Scientist: The target is an HTH cro/C1-type domain-containing protein from Eubacteriales: MVQRYHKIQMQRLYEAHPELQYLPAAVHRIARKREMPITSIIAASGLSSSGFYAAMRNCEDFRRLPNLGTFFSLSDALGVSPEKLLSEMRVLAAEDSGQNKAIN

The starting nanobody is: QVQLQESGGGLVQAGGSLRLSCAASGSTSDIYDMGWYRQAPGKLRELVAAITDSGRPYYADSVKGRFTISRDNAKNTVYLQMNSLKAEDTAVYYCNANLGTRRGIGAYWGQGTQVTVSS

Here is the predicted structure of the unmutated complex.
Amino acid sequence: MVQRYHKIQMQRLYEAHPELQYLPAAVHRIARKREMPITSIIAASGLSSSGFYAAMRNCEDFRRLPNLGTFFSLSDALGVSPEKLLSEMRVLAAEDSGQNKAIN
Amino acid sequence: QVQLQESGGGLVQAGGSLRLSCAASGSTSDIYDMGWYRQAPGKLRELVAAITDSGRPYYADSVKGRFTISRDNAKNTVYLQMNSLKAEDTAVYYCNANLGTRRGIGAYWGQGTQVTVSS
């Protein structure tokens, strides 16, 4: 019961805020633009490799969000503000929505 | 569904050279960066060098000027030229590849190759 209820709440959260799933893509796009290997981002963030990839997979699979401290550490490692990181997630979400609708 | 295969490890005298190779196979089209970590007994795994698909390299301070990373994108292969080897370079060297897409990031690791530098 409790596990099923939590799953439903997480599913509704990602449906209401689809940008949340785009944290991994935003990290990648910012890193590519700044010509930084992902391994350098992991090192600069202070996360373990396993911790970084678990956080990315959880977003991709709509399971858990990274805590705020992890989010800030990623923005610091990327050399961008937390606001810029969030803005990139929203841009990616809008691009996917607009791309699908523009084909019509 | 990427497999990484390292080669080129071995035993070498201090001051000598080795060249490591790591070939990626499988679904390789989304590989963004490749690189090398190393781990000595009793120590944490550490970044050695990495290179982006555009050829931008990064090096740990301990290897700058001695190691050179390069990449052949057509072969999905990364190379680590290790010169002026020191005893502290003794470790298992692991190849790493990071995939990036519009939807996610994934990583793959090789099984590791031993580098031993003797005095």

How does it sit?

Colleague: All structures and binding effects here are computed estimates, untested by experiment. Numbering runs sequentially along each chain, without an antibody scheme. The nanobody's CDR1, CDR2 and framework gather around the target's Glu35 to Ser40, a loop leading into a helix. CDR3 lies against neighboring helices, with its Ile105 on target Pro24, Val27, His28 and Phe52.

Scientist: In the first round, what happens with Asp33 to Glu in CDR1 and Ile105 to Phe in CDR3?

Colleague: The pair comes out behind in the prediction. Glu33 keeps the hydrogen bond to the backbone of target Ile38 and adds one to that of Thr39. Phe105 reaches target Ile38 and Tyr53 but leaves Pro24 and Val27, so the ring may fit this hydrophobic patch less well.

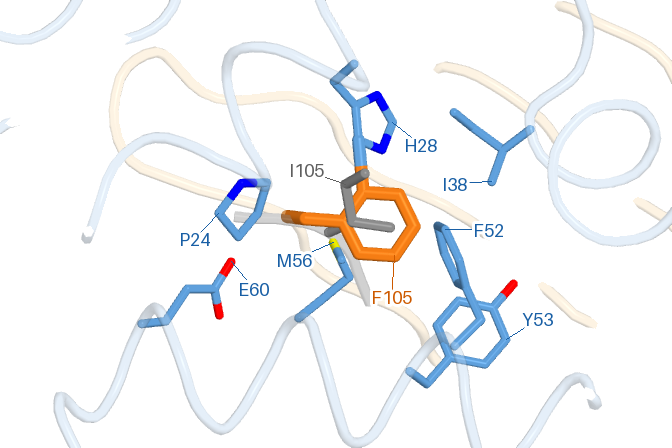
Ile105 to Phe near target Pro24, His28, Phe52 and Tyr53, with the old side chain gray, the new one orange and target residues blue. Here and below, any dashes link polar atoms that lie close in one sampled model; the text goes by what most predictions agree on, which may be fewer bonds.

Scientist: What about Asp33 to Gln, with Asn98 to Tyr in CDR3?

Colleague: Computed binding goes down sharply. Asp33 and Asn98 were hydrogen-bonded to target Ile38 and Tyr53, respectively. The larger replacements might crowd that area, but the variant has no reliable placement to examine.

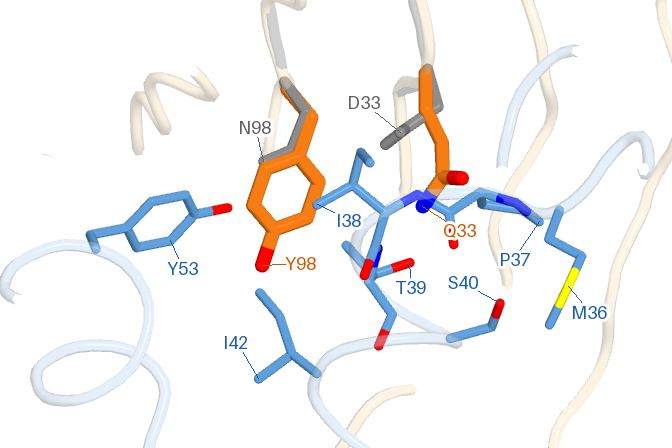
Asp33 to Gln and Asn98 to Tyr, overlaid on the earlier pose near target Pro37, Ile38 and Tyr53.

Scientist: And Tyr32 to Val in CDR1, with Arg103 to Val in CDR3?

Colleague: That is computed to be unfavorable. Tyr32 lay against target His28, Arg32, Met36 and Ile38, hydrogen-bonding to the backbone of Ala31 and Met36. Valine, short and without a hydroxyl, retains only His28. Position 103 just grazes the target either way, so losing tyrosine is the likelier cause.

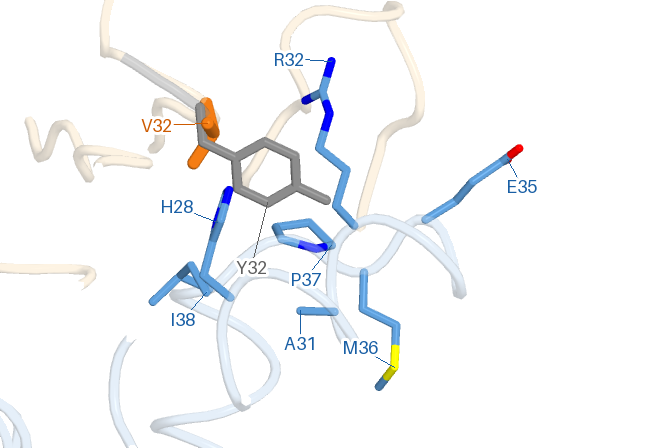
Tyr32 to Val beside target His28, Ala31, Arg32 and Met36.

Scientist: Suppose Asp33 to Gln comes with Ile105 to Leu?

Colleague: The calculation strongly disfavors it. No trustworthy pose emerges, so the fate of the old backbone bond and hydrophobic packing is unknown. Gln33 is common to both large drops, which makes it suspect without clearing leucine.

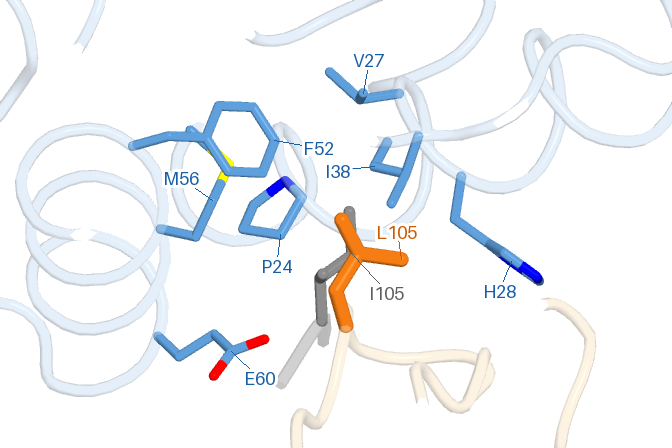
Ile105 to Leu near target Pro24, Val27, His28 and Phe52.

Scientist: How do Ala50 to Val in CDR2 and Asn98 to Met fare?

Colleague: They come out behind in the prediction. Valine rests on target Pro37, as alanine did. Methionine touches target Ile38, Thr39 and Tyr53 but gives up the hydrogen bond to Tyr53. Broader nonpolar contact is apparently not enough.

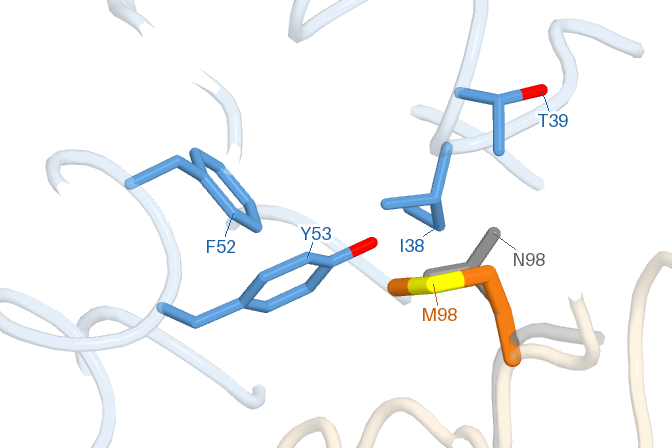
Asn98 to Met among target Ile38, Thr39 and Tyr53.

Scientist: Next, Ser54 to Asp in CDR2 and Gly100 to Ser in CDR3?

Colleague: Computed binding falls steeply, leaving no dependable pose. The originals only brushed target Glu35 and His28, respectively. Aspartate might repel Glu35, or the loop might need glycine's flexibility, but both are guesses.

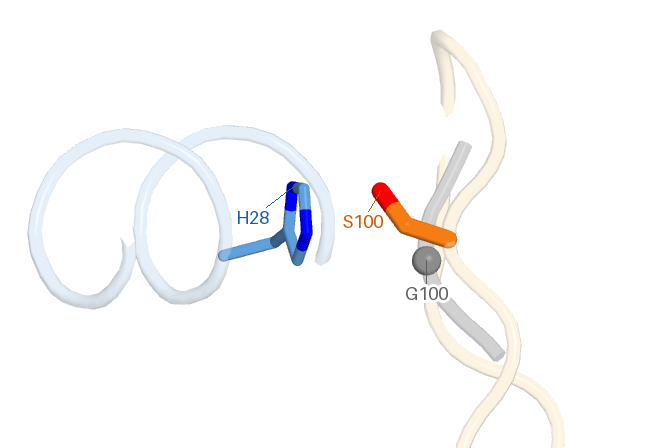
Gly100 to Ser beside target His28.

Scientist: What of Ile105 to Met and Gly106 to Arg, both in CDR3?

Colleague: This pair is favored by the calculation and becomes the best design so far. Methionine keeps isoleucine's packing and extends to target Ile38 and Met56. Where glycine had no steady contact, arginine forms a salt bridge with target Glu60, despite the positive Arg57 nearby. Either change could be responsible.

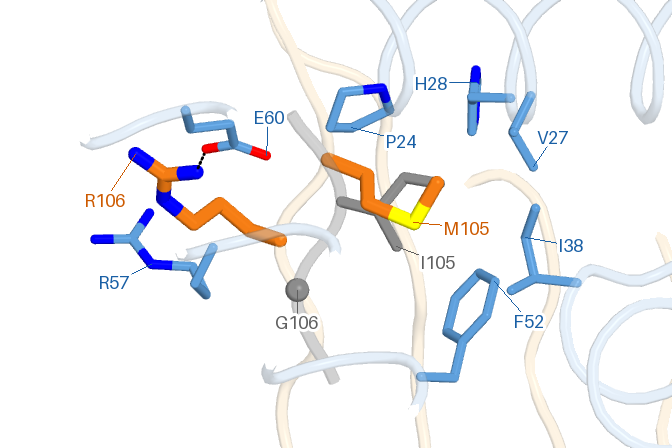
Ile105 to Met and Gly106 to Arg near target Phe52, Arg57 and Glu60.

Scientist: From there, Met105 back to Ile, with Ala107 to Gly in CDR3?

Colleague: Computed binding goes up again, and this version carries forward. Isoleucine holds the same patch apart from target Met56, while glycine largely gives up alanine's contact with target Tyr53. Those losses don't explain the gain, though Tyr32 picks up target Ile38. Methionine is evidently dispensable, and only Arg106 and Gly107 now differ from the start.

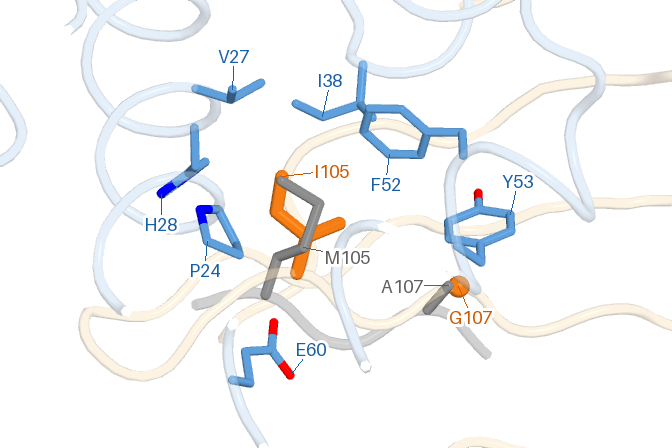
Met105 to Ile and Ala107 to Gly near target Val27, Phe52 and Tyr53.

Scientist: Elsewhere in CDR3, how about Thr101 to Ile and Gly104 to Asp?

Colleague: The calculation disfavors them. Both originals skimmed the target. Ile101 finds no steady partner, and Asp104 presses a negative charge against target Glu60, which loses its hydrogen bond to the backbone of binder Ile105. Repulsion is a plausible cause.

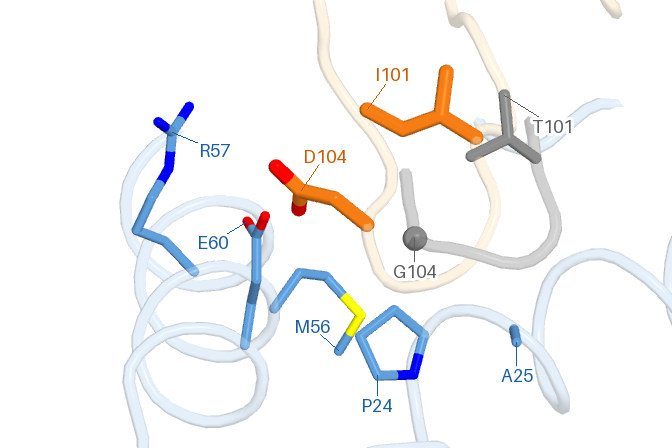
Gly104 to Asp and Thr101 to Ile near target Ala25, Arg57 and Glu60.

Scientist: In CDR2, Thr52 to Ser and Tyr58 to Arg?

Colleague: They come out far behind in the prediction. Threonine sat on target Met36 and Pro37, whereas serine, lacking its methyl, makes only glancing contact. Arginine keeps tyrosine's contact with target Pro37 but loses Ser40. Thinner packing around the proline probably hurts.

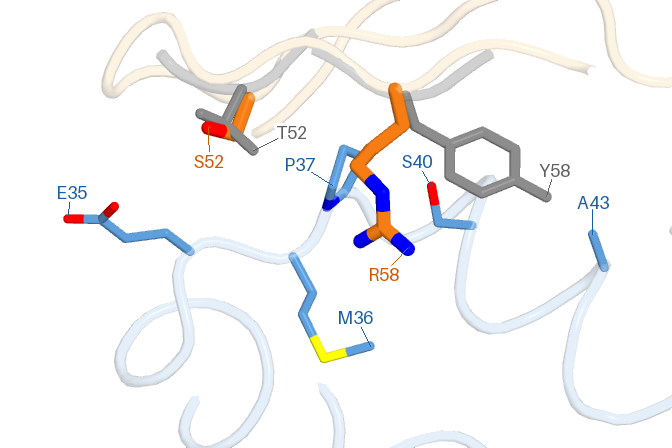
Tyr58 to Arg and Thr52 to Ser around target Met36, Pro37 and Ser40.

Scientist: What comes of Asp53 to His in CDR2, with Asn98 to Ile?

Colleague: The combination is computed to be very unfavorable. Asp53's salt bridge with target Arg32 disappears, and histidine makes no lasting contact. Ile98 adds target Thr39 but cannot hydrogen-bond to Tyr53. Either lost polar interaction could contribute.

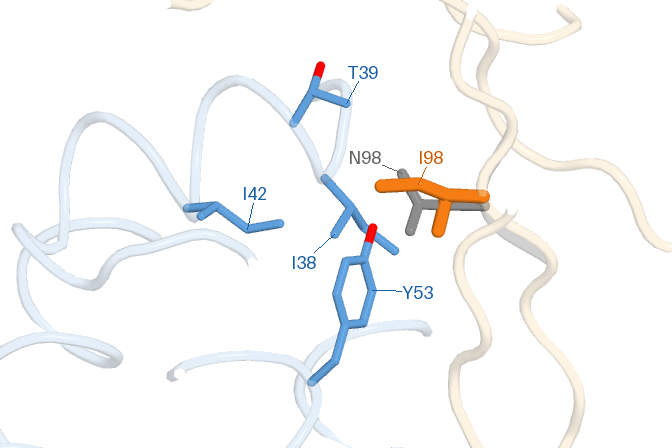
Asn98 to Ile beside target Ile38, Thr39 and Tyr53.

Scientist: And Thr52 to Asp with Gly107 to Ser?

Colleague: Computed binding drops a long way, and the pose is too uncertain to read. Gly107 was only brushing target Tyr53. A charge at 52 may suit the nonpolar target Met36 and Pro37 poorly, but serine's part is unknown.

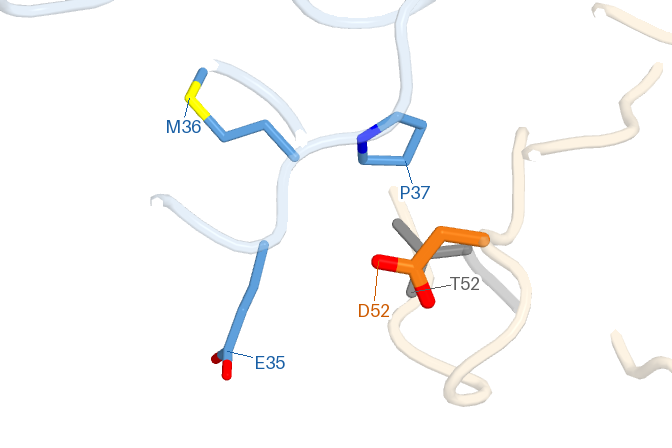
Thr52 to Asp near target Glu35, Met36 and Pro37.

Scientist: Take Asp33 to Thr and Tyr58 to Asp. What then?

Colleague: That round is heavily disfavored by the calculation. Threonine preserves aspartate's packing and its bond to the backbone of target Ile38. Asp58 hydrogen-bonds to target Ser40 but no longer covers Pro37, which points tentatively to the missing aromatic ring.

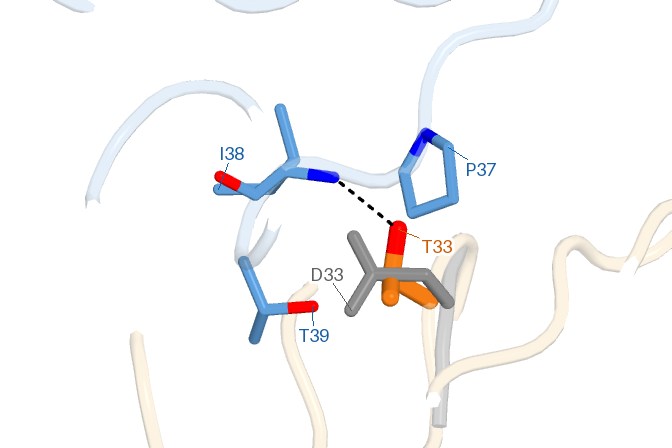
Asp33 to Thr beside target Pro37, Ile38 and Thr39.

Scientist: How about Asn98 to Leu with Arg102 to His, also in CDR3?

Colleague: Computed binding stays about level, so the best design so far stands. Leucine packs against target Ile38 and Tyr53 without asparagine's hydrogen bond. Histidine loses the salt bridges to target Glu95 and Asp96, but also escapes the like charge of Arg29. Neither the bond nor the bridges look essential, though effects may cancel.

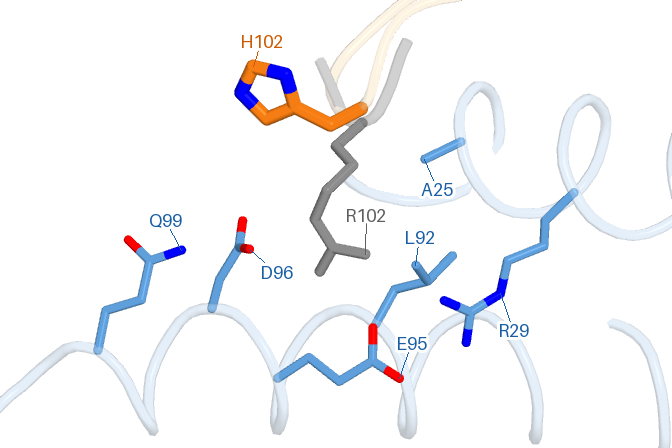
Arg102 to His near target Ala25, Arg29, Glu95 and Asp96.

Scientist: What if Thr52 to Gly accompanies Tyr58 to Arg?

Colleague: The design comes out behind in the prediction. Glycine scarcely reaches target Pro37 and loses Met36. Arg58 still meets Pro37 and now hydrogen-bonds to the backbone of target Glu35. That bond might be why the setback is milder than with serine at 52.

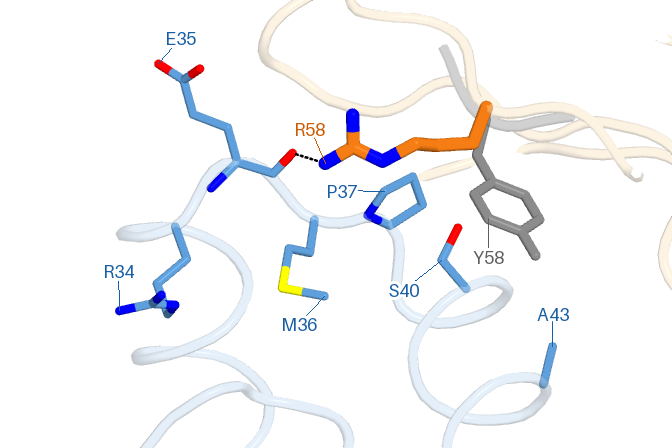
Tyr58 to Arg near target Glu35, Pro37 and Ser40.

Scientist: And Arg56 to Asn in CDR2, with Gly104 to Asn?

Colleague: This is computed to be favorable, giving a new best design so far. Asn56 keeps arginine's packing on target Glu35 and adds a hydrogen bond to its backbone. Asn104, unlike the barely engaged glycine, packs on target Met56 and Glu60 and hydrogen-bonds to Glu60 and the backbone of Arg57, although binder Ile105 loses its bond to Glu60. An amide can donate hydrogen bonds where aspartate brought like charge, but the two changes' contributions can't be separated.

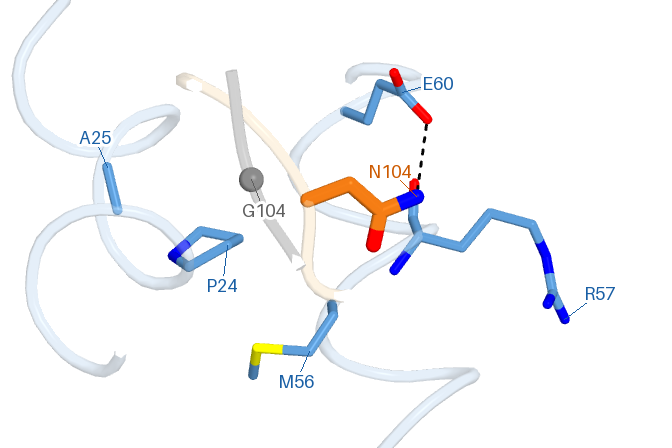
Gly104 to Asn beside target Met56, Arg57 and Glu60.

Scientist: On that design, Arg102 to Asn and Ile105 to Glu?

Colleague: Computed binding goes down markedly. Asn102 trades the salt bridges for packing on target Pro24 and His28. Glu105 hydrogen-bonds to target His28 but abandons Pro24, Val27, Ile38, Phe52 and Met56. Since the bridges were lost earlier with little net effect, a charge in this hydrophobic patch is the stronger suspect.

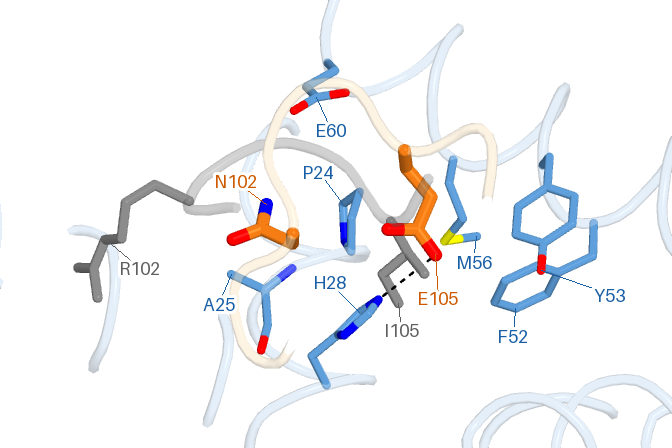
Ile105 to Glu and Arg102 to Asn near target Pro24, His28 and Phe52.

Scientist: What about Asn56 to Ser with Asn98 to Asp?

Colleague: The calculation disfavors the pair. Serine hydrogen-bonds to target Glu35, but the bond to its backbone goes. Asp98 keeps the hydrogen bond to target Tyr53 while packing less against it, and puts a charge beside nonpolar Ile38. Either could be the cost.

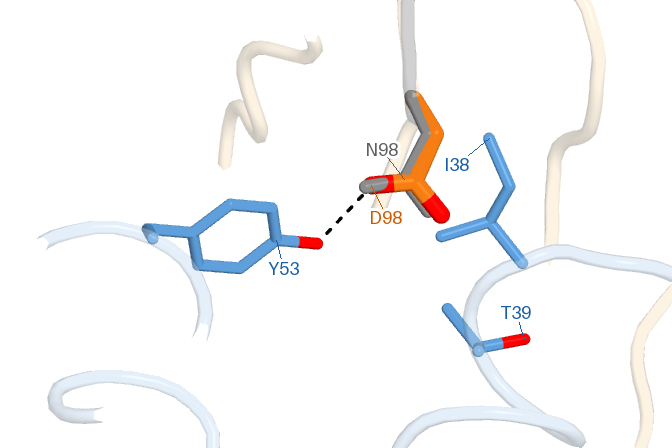
Asn98 to Asp beside target Ile38, Thr39 and Tyr53.

Scientist: Which design is best overall?

Colleague: The one carrying Arg56 to Asn, Gly104 to Asn, Gly106 to Arg and Ala107 to Gly. It comes out far ahead of the start in the prediction, with a confidently modeled interface. Its sequence is: QVQLQESGGGLVQAGGSLRLSCAASGSTSDIYDMGWYRQAPGKLRELVAAITDSGNPYYADSVKGRFTISRDNAKNTVYLQMNSLKAEDTAVYYCNANLGTRRNIRGYWGQGTQVTVSS

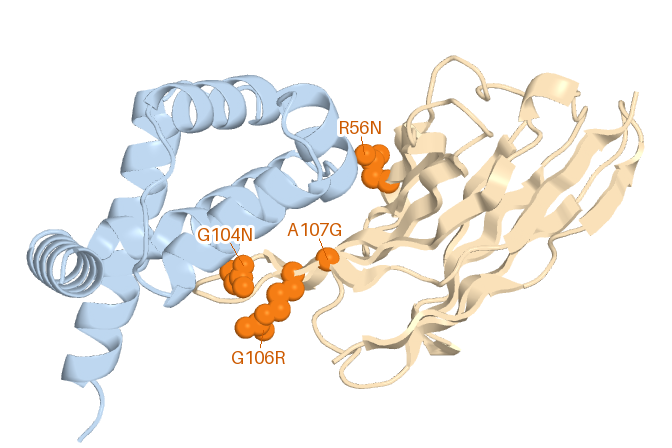
The final complex, with the target pale blue, the binder pale orange and the side chains that differ from the start as orange spheres.

Scientist: So what does this target want from a binder?

Colleague: With the caution that changes always came in pairs, the predictions favor close packing around the target's Met36, Pro37 and Ile38, supplied by binder Tyr32, Thr52 and Tyr58. They favor backbone hydrogen bonds along that stretch, from Tyr32, Asp33 and Asn56, and an acidic Asp53 facing target Arg32.

In CDR3, they favor an aliphatic side chain at 105, isoleucine or methionine, on the patch around target Val27 and Phe52. Target Glu60 is best met by a neutral amide at 104 and a positive charge at 106, with glycine following at 107. Positions 98 and 102 show some tolerance, though no replacement there comes out ahead.

The predictions argue against shrinking the side chains at 32, 52 and 58, replacing Asp33, placing a negative charge beside target Glu60, and putting a charge or an aromatic ring at 105.